# Fitting a helical minibinder to a blue copper domain

An acidic surface built mostly from loops poses a chemical problem: its carboxylates and exposed backbone are well served by water, so a binder must compensate for the water it displaces. This site, on a blue (type 1) copper domain-containing protein from a Thermoleophilaceae bacterium, mixed such groups with a few hydrophobic side chains.

Target sequence: MRWLLPALCVPIAALAGCGSDDEAPTRTVRVGAGQPVRVVGSEYAFDPGRIVVAGGAAGLRITLDNQGDLAHNITVFDGDAEIGGLSSFPGGEQRTTTVRVKPGRYRFVCTVADHEELGMEGELEVRR

Starting binder, 63 residues in three helices: QSVQYYVERYKKDMKTPEEAQTDLDGLEKFLKKLKKQKGSKKAKKLAKIAEAQIQALKEMLAA

The two are predicted to dock like this:
């Protein structure tokens, strides 16, 4: 009896045990219109790293929970325009802001020092 | 990006002495956590960056 198994093995990413495990998966959170969103900050990431808001333009209430050891903020950009966010504050604290958004795609970043370049950035999508 | 690149980017973020001391304290705690993790390539790079930033802050506070 000869059986040909399809070699549908996938490409593996080779990996490396060392190099590729440096990137954590980005978590996406989906919220409805008017619902607040909580983001955990640490060195150097936001969790979730992607937020999707249903239901169109509104004030989006964002709480940044700084669970790191360094000061962090969260600042929301529409292209190059800063449209809202928080001033930086120490680790172990949390702060809340409301950002007025309309349907579109935005970035949120930590603007402290080099934190964005070290990975402290995320995406915000507001659906109609 | 090299360690020196991140040190220079960090220096461009203007700080008061009080902010610099707070950052120094936080970086020392962060570095201690990184050293406990051991082994990951990212953690080793971040530790080298943090060590250099700690030294830069100490020099700024001493001036």
């Amino acid at each position: 009896m000869r059986w040909l198994l399809p070699a549908l093995c996938v490409p593996i990413a080779a990996l490396a045990g060392c190099g590729s495990d440096d990137e954590a998966p980005t978590r996406t959170v989906r919220v409805g219109a008017g619902q607040p969103v909580r983001v955990v900050g640490s060195e150097y990431a936001f969790d979730p790293g992607r937020i999707v808001v249903a239901g169109g333009a509104a004030g989006l209430r964002i709480t940044l929970d700084n669970q790191g050891d360094l000061a962090h903020n969260i600042t929301v950009f529409d292209g190059d325009a800063e449209i809202g966010g928080l001033s930086s504050f120490p680790g172990g604290e949390q702060r809340t802001t409301t950002v007025r958004v309309k349907p579109g795609r935005y970035r949120f970043v930590c603007t402290v020092a080099d934190h964005e370049e070290l990975g402290m950035e995320g995406e915000l999508e507001v659906r109609r | 990006q090299s360690v020196q690149y991140y040190v220079e980017r960090y220096k461009k973020d203007m700080k008061t002495p009080e902010e610099a001391q707070t950052d120094l304290d936080g970086l020392e705690k962060f570095l201690k956590k990184l050293k406990k993790q051991k082994g990951s390539k990212k953690a080793k790079k971040l530790a080298k960056i943090a060590e250099a930033q700690i030294q830069a802050l100490k020099e700024m506070l001493a001036a």

All structures and effects on binding were computed rather than measured. Each candidate carried substitutions in the binder and was compared with the current lead, initially the starting design.

## Glycine in place of Lys33, methionine in place of Ile49

Lys33, in helix 2, formed a salt bridge with target Asp69, while Ile49, in helix 3, rested against target Leu118. The substitutions were predicted to destabilize the complex greatly and were dropped. No reliable binding arrangement emerged, though losing a charge pair and loosening a helix with glycine were plausible causes.

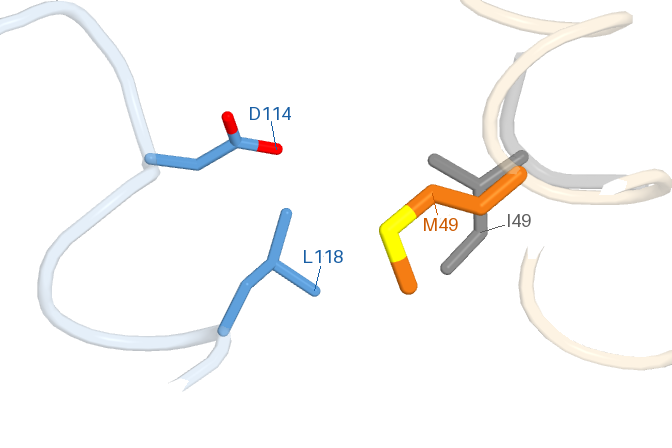
Methionine (orange) in place of Ile49 (gray), overlaid on the lead's pose near target Asp114 and Leu118 (blue). Here and below, any dashes link polar atoms that lie close in one sampled model; the text goes by what most predictions agree on, which may be fewer bonds.

## Serine in place of Gly26, phenylalanine in place of Leu46

Gly26, in helix 2, grazed target Asp69 and Leu70, and Leu46, in helix 3, lay against target Tyr44. Predicted to stabilize the complex, this candidate became the current lead. Both positions kept their partners, while binder Phe30 gained contact with target Asp69 and Leu70, and binder Lys15 hydrogen-bonded to target Ser88. The benefit may have been indirect.

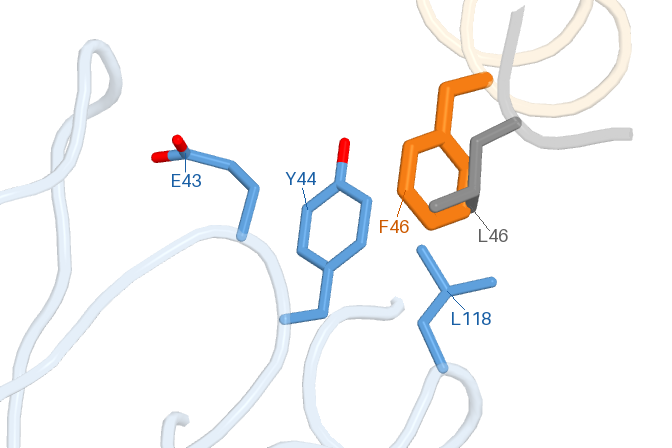
Phenylalanine in place of Leu46, with target Glu43, Tyr44 and Leu118.

## Leucine in place of both Phe30 and Phe46

Phe30, in helix 2, touched target Glu43, Asp69 and Leu70, and Phe46 touched target Tyr44. The two leucines were predicted to stabilize the complex and were carried forward. They kept those partners as the binder shifted, bringing its Arg9 back against target Asp114. Smaller aliphatic side chains perhaps seated more easily than rigid rings.

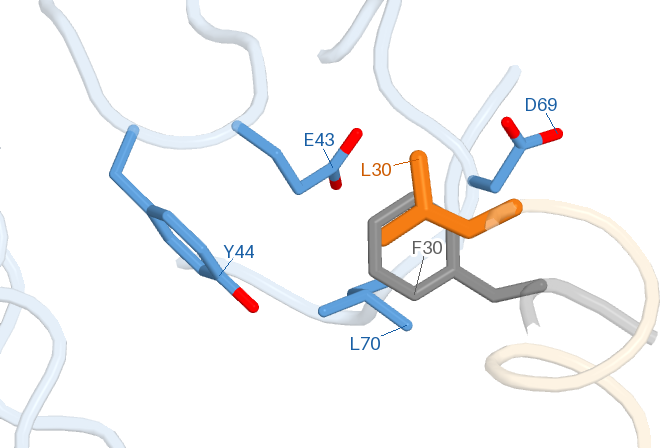
Leucine in place of Phe30, with target Glu43, Tyr44, Asp69 and Leu70.

## Glycine in place of Lys29, glutamate in place of Ser40

Lys29, in helix 2, brushed target Asp69, while the loop residue Ser40 had no consistent partner. The prediction was a destabilized complex, so the current lead stood. Neither new residue held a target contact. Making the binder more negative near an acidic surface, or weakening its helix, may have hurt.

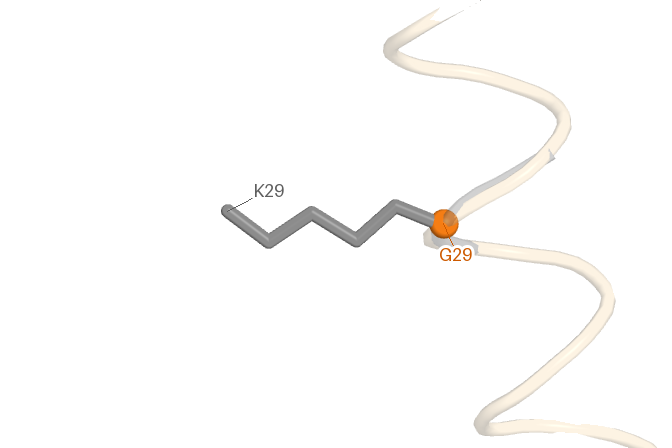
Glycine in place of Lys29, with the earlier binder overlaid on the new pose and no target residue close enough to draw.

## Tyrosine in place of both Arg9 and Leu27

Arg9, in helix 1, hydrogen-bonded to the target's Ala113 backbone, touched its Asp114 and paired with its Glu117. Leu27, in helix 2, met target Leu70. A large predicted destabilization ruled this candidate out. Tyr27 still met target Leu70, but Tyr9 kept only the Asp114 contact, suggesting that arginine's polar interactions were missed.

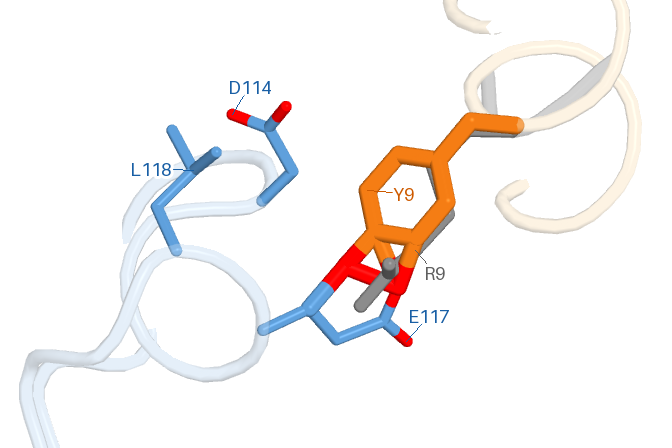
Tyrosine in place of Arg9, overlaid in the new pose with target Asp114, Glu117 and Leu118.

## Glutamate in place of Ser26, threonine in place of Ile49

Ser26 skimmed target Asp69 and Leu70, and Ile49 contacted target Leu118. This pair was predicted to destabilize the complex severely and was discarded. The binder could not be placed with confidence. Glutamate may have repelled target Asp69, and threonine offered less hydrophobic surface.

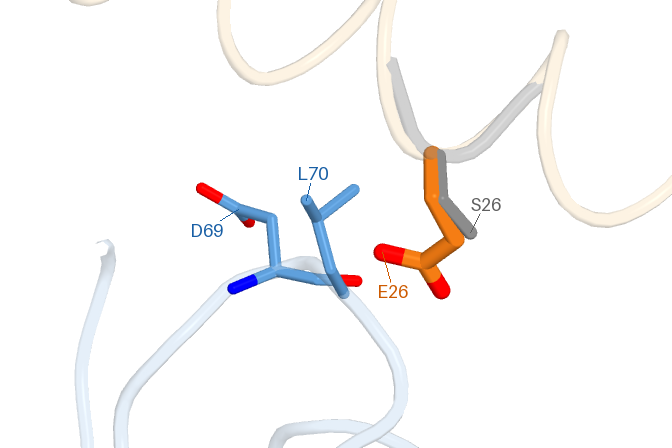
Glutamate in place of Ser26, overlaid on the lead's pose near target Asp69 and Leu70.

## Glutamate in place of Gln1, glutamine in place of Lys42

The N-terminal Gln1 lightly touched target Asp114 and Leu118, and Lys42, in helix 3, leaned on target Asp22. The complex was predicted to be strongly destabilized, leaving the current lead unchanged. Neither replacement kept a steady contact. Both made the binder more negative, which probably suited these acidic neighbours poorly.

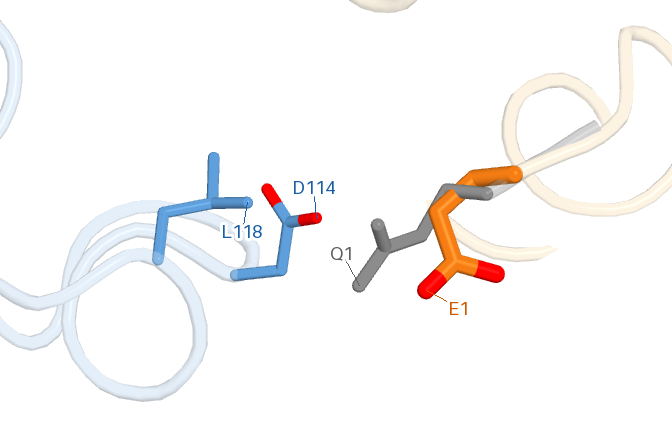
Glutamate in place of Gln1, with target Asp114 and Leu118.

## Glutamate in place of Asp23, glycine in place of Ser26

Asp23, in helix 2, had no lasting target contact, and Ser26 only just reached target Asp69 and Leu70. Together the substitutions were predicted to stabilize the complex, giving a new current lead. Binder Glu23 settled against target Leu70 and Ala71 and hydrogen-bonded to the Ala71 backbone, while Gly26 remained marginal. As the binder shifted, its Arg9 lost the salt bridge but bonded to target Thr111's backbone, and its Asp13 to target Ala113's. Glutamate's extra methylene probably supplied the reach, although its effect was not isolated.

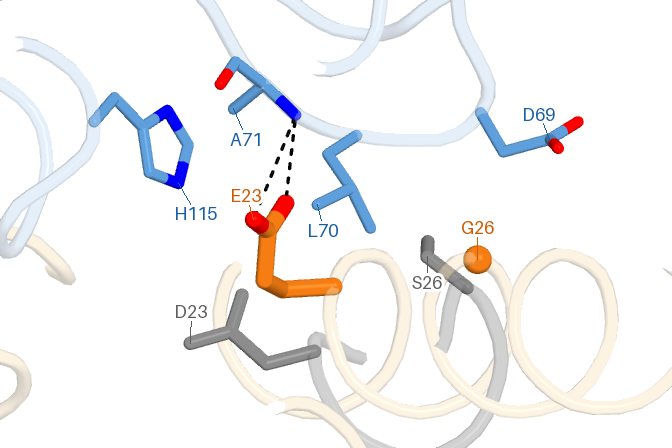
Glutamate in place of Asp23 and glycine in place of Ser26, with target Asp69, Leu70, Ala71 and His115.

## Lysine in place of Arg9, isoleucine in place of Leu46

Arg9 hydrogen-bonded to the target backbone at Thr111 and Ala113, and Leu46 touched target Tyr44. The candidate was set aside because it was predicted to destabilize the complex. In a shifted pose, Ile46 kept its partner, and Lys9 paired with target Glu117 but made no backbone hydrogen bonds. A single amine may have been unable to replace arginine's broad set of donors.

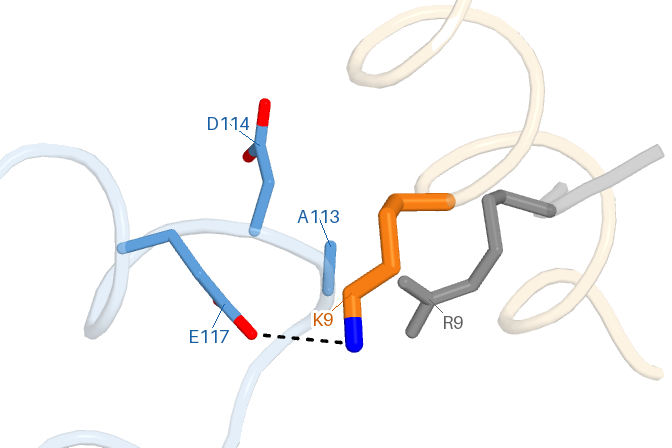
Lysine in place of Arg9, overlaid in the new pose with target Ala113, Asp114 and Glu117.

## Leucine in place of Tyr10, asparagine in place of Asp13

In helix 1, Tyr10 lay against target Ala113, and Asp13 bonded to that residue's backbone. These substitutions were predicted to destabilize the complex and were not kept. Asn13 preserved the bond, but Leu10 made only glancing contact, and binder Tyr5 and Tyr6 moved off target Asp114. Losing the ring may have let the helix slide.

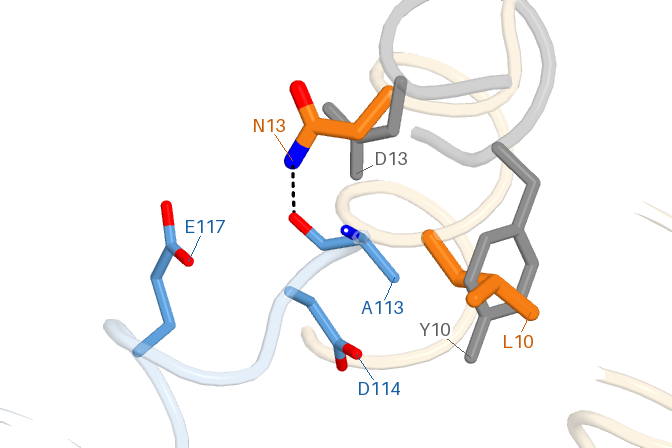
Leucine in place of Tyr10 and asparagine in place of Asp13, overlaid in the new pose with target Ala113, Asp114 and Glu117.

## Isoleucine in place of Tyr5, alanine in place of Leu30

Tyr5, in helix 1, touched target Asp114, while Leu30 met target Glu43 and Leu70. Destabilization was predicted, and the current lead remained. Ile5 lost steady contact and Ala30 merely grazed target Asp69. Both were probably too short to preserve the packing.

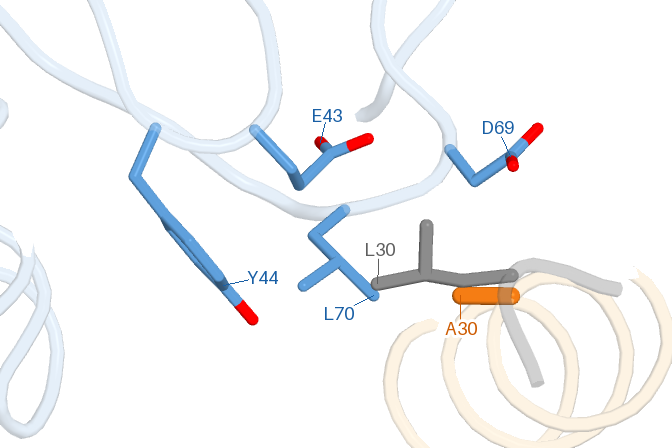
Alanine in place of Leu30, with target Glu43, Tyr44, Asp69 and Leu70.

## Tryptophan in place of Glu23, asparagine in place of Lys33

Binder Glu23 held the target's Ala71 backbone, and Lys33 paired with target Asp69. Predicted to destabilize the complex greatly, the candidate was dropped. Trp23 touched target Leu70, Val112 and His115 without the backbone bond, and Asn33 reduced the salt bridge to a hydrogen bond. Added bulk apparently could not repay these losses.

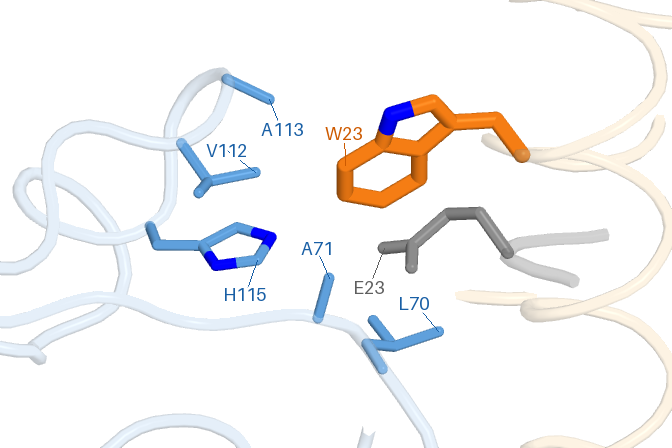
Tryptophan in place of Glu23, with target Leu70, Ala71, Val112 and His115.

## Tyrosine in place of both Gln1 and Lys41

Gln1 now rested on target Asp114, and Lys41, in helix 3, bonded through its backbone to target Asp21. The tyrosines were predicted to destabilize the complex and were rejected. Tyr1 kept its partner, but Tyr41 had none, perhaps because lysine's charge had helped attract the acidic loop.

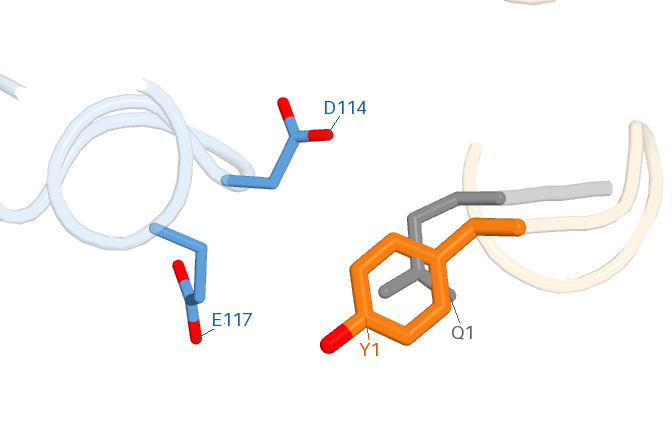
Tyrosine in place of Gln1, with target Asp114 and Glu117.

## Methionine in place of Glu23, lysine in place of Ser40

Binder Glu23 engaged target Leu70 and Ala71, and Ser40 now hydrogen-bonded to target Asp21. A sharply destabilized complex was predicted, so neither substitution was retained. Met23 touched only target Leu70, and Lys40 found no steady partner. Methionine offered length without a carboxylate, which suggested that reach alone was insufficient.

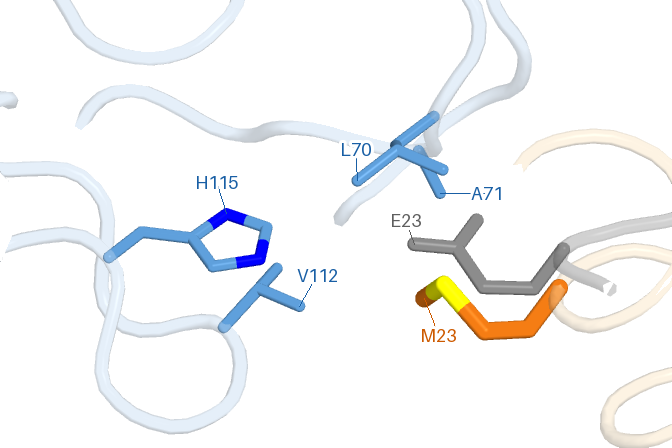
Methionine in place of Glu23, with target Leu70, Ala71, Val112 and His115.

## Arginine in place of Tyr5, aspartate in place of Glu23

Tyr5 contacted target Asp114, and binder Glu23 reached the target's Ala71 backbone. This combination was predicted to destabilize the complex and was not adopted. Arg5 gained a salt bridge with target Glu117, but Asp23 only brushed target Leu70, and binder Arg9 lost its bonds to the target backbone. Aspartate seemed too short despite its matching charge.

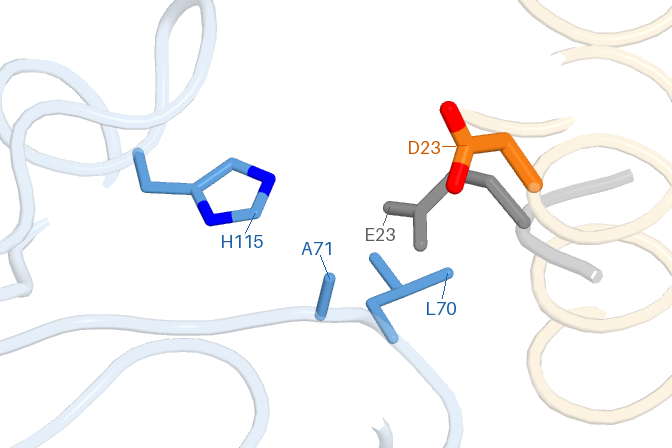
Aspartate in place of Glu23, with target Leu70, Ala71 and His115.

## Tyrosine in place of both Asp13 and Glu23

Binder Asp13 and Glu23 bonded to the target backbone at Ala113 and Ala71, respectively. Replacing them was predicted to destabilize the complex heavily, and the current lead stood. Tyr13 lay against target Ala113 and Asp114, and Tyr23 hydrogen-bonded to target His115. Both backbone bonds vanished, and the rings may have crowded binder Tyr5 and Tyr6 off target Asp114.

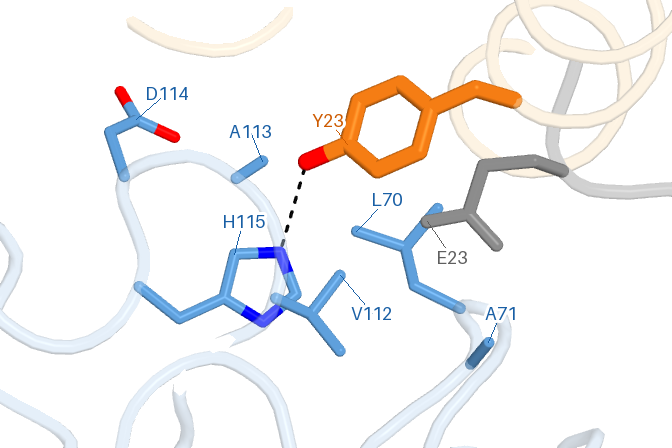
Tyrosine in place of Glu23, with target Leu70, Ala71, Ala113 and His115.

## The best design and what the predictions favored

The best design carried glutamate in place of Asp23 and leucine in place of Phe30, with positions 26 and 46 restored to their starting residues. It was predicted to form a far more stable complex than the starting binder, with a confidently modelled interface.

Final sequence: QSVQYYVERYKKDMKTPEEAQTELDGLEKLLKKLKKQKGSKKAKKLAKIAEAQIQALKEMLAA

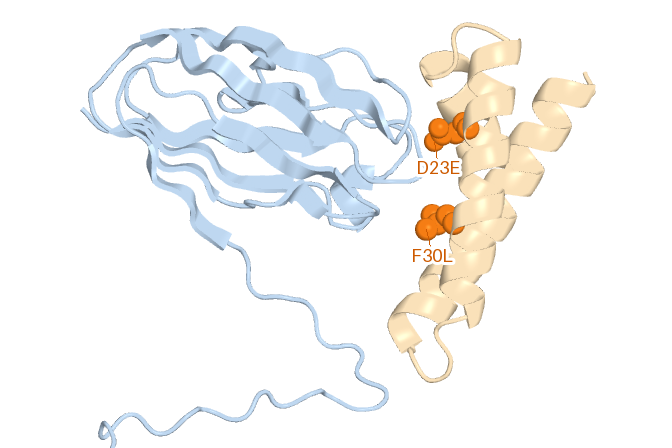
The final complex, with the target pale blue, the binder pale orange and side chains that differ from the start as orange spheres.

Because substitutions came in pairs, preferences at single positions remained inferences. The predictions favored side chains that could hydrogen-bond to the target's loop backbone: binder Glu23 reaching target Ala71, and binder Arg9 and Asp13 engaging the target loop from Thr111 to Ala113. Binder tyrosines at positions 5, 6 and 10 covered target Ala113 and Asp114.

They also favored medium-sized aliphatic residues, with binder Leu27 and Leu30 on target Leu70, Leu46 on target Tyr44, and Ile49 on target Leu118. Binder lysines met the target's acids: Lys33 paired with target Asp69, Lys41 touched target Asp21, and Lys42 paired with the target's own Glu23.

The predictions disfavored candidates with aromatic, nonpolar or shorter residues at binder position 23, replacements for Arg9, or alanine at position 30, as well as those that removed lysines facing the acidic loops.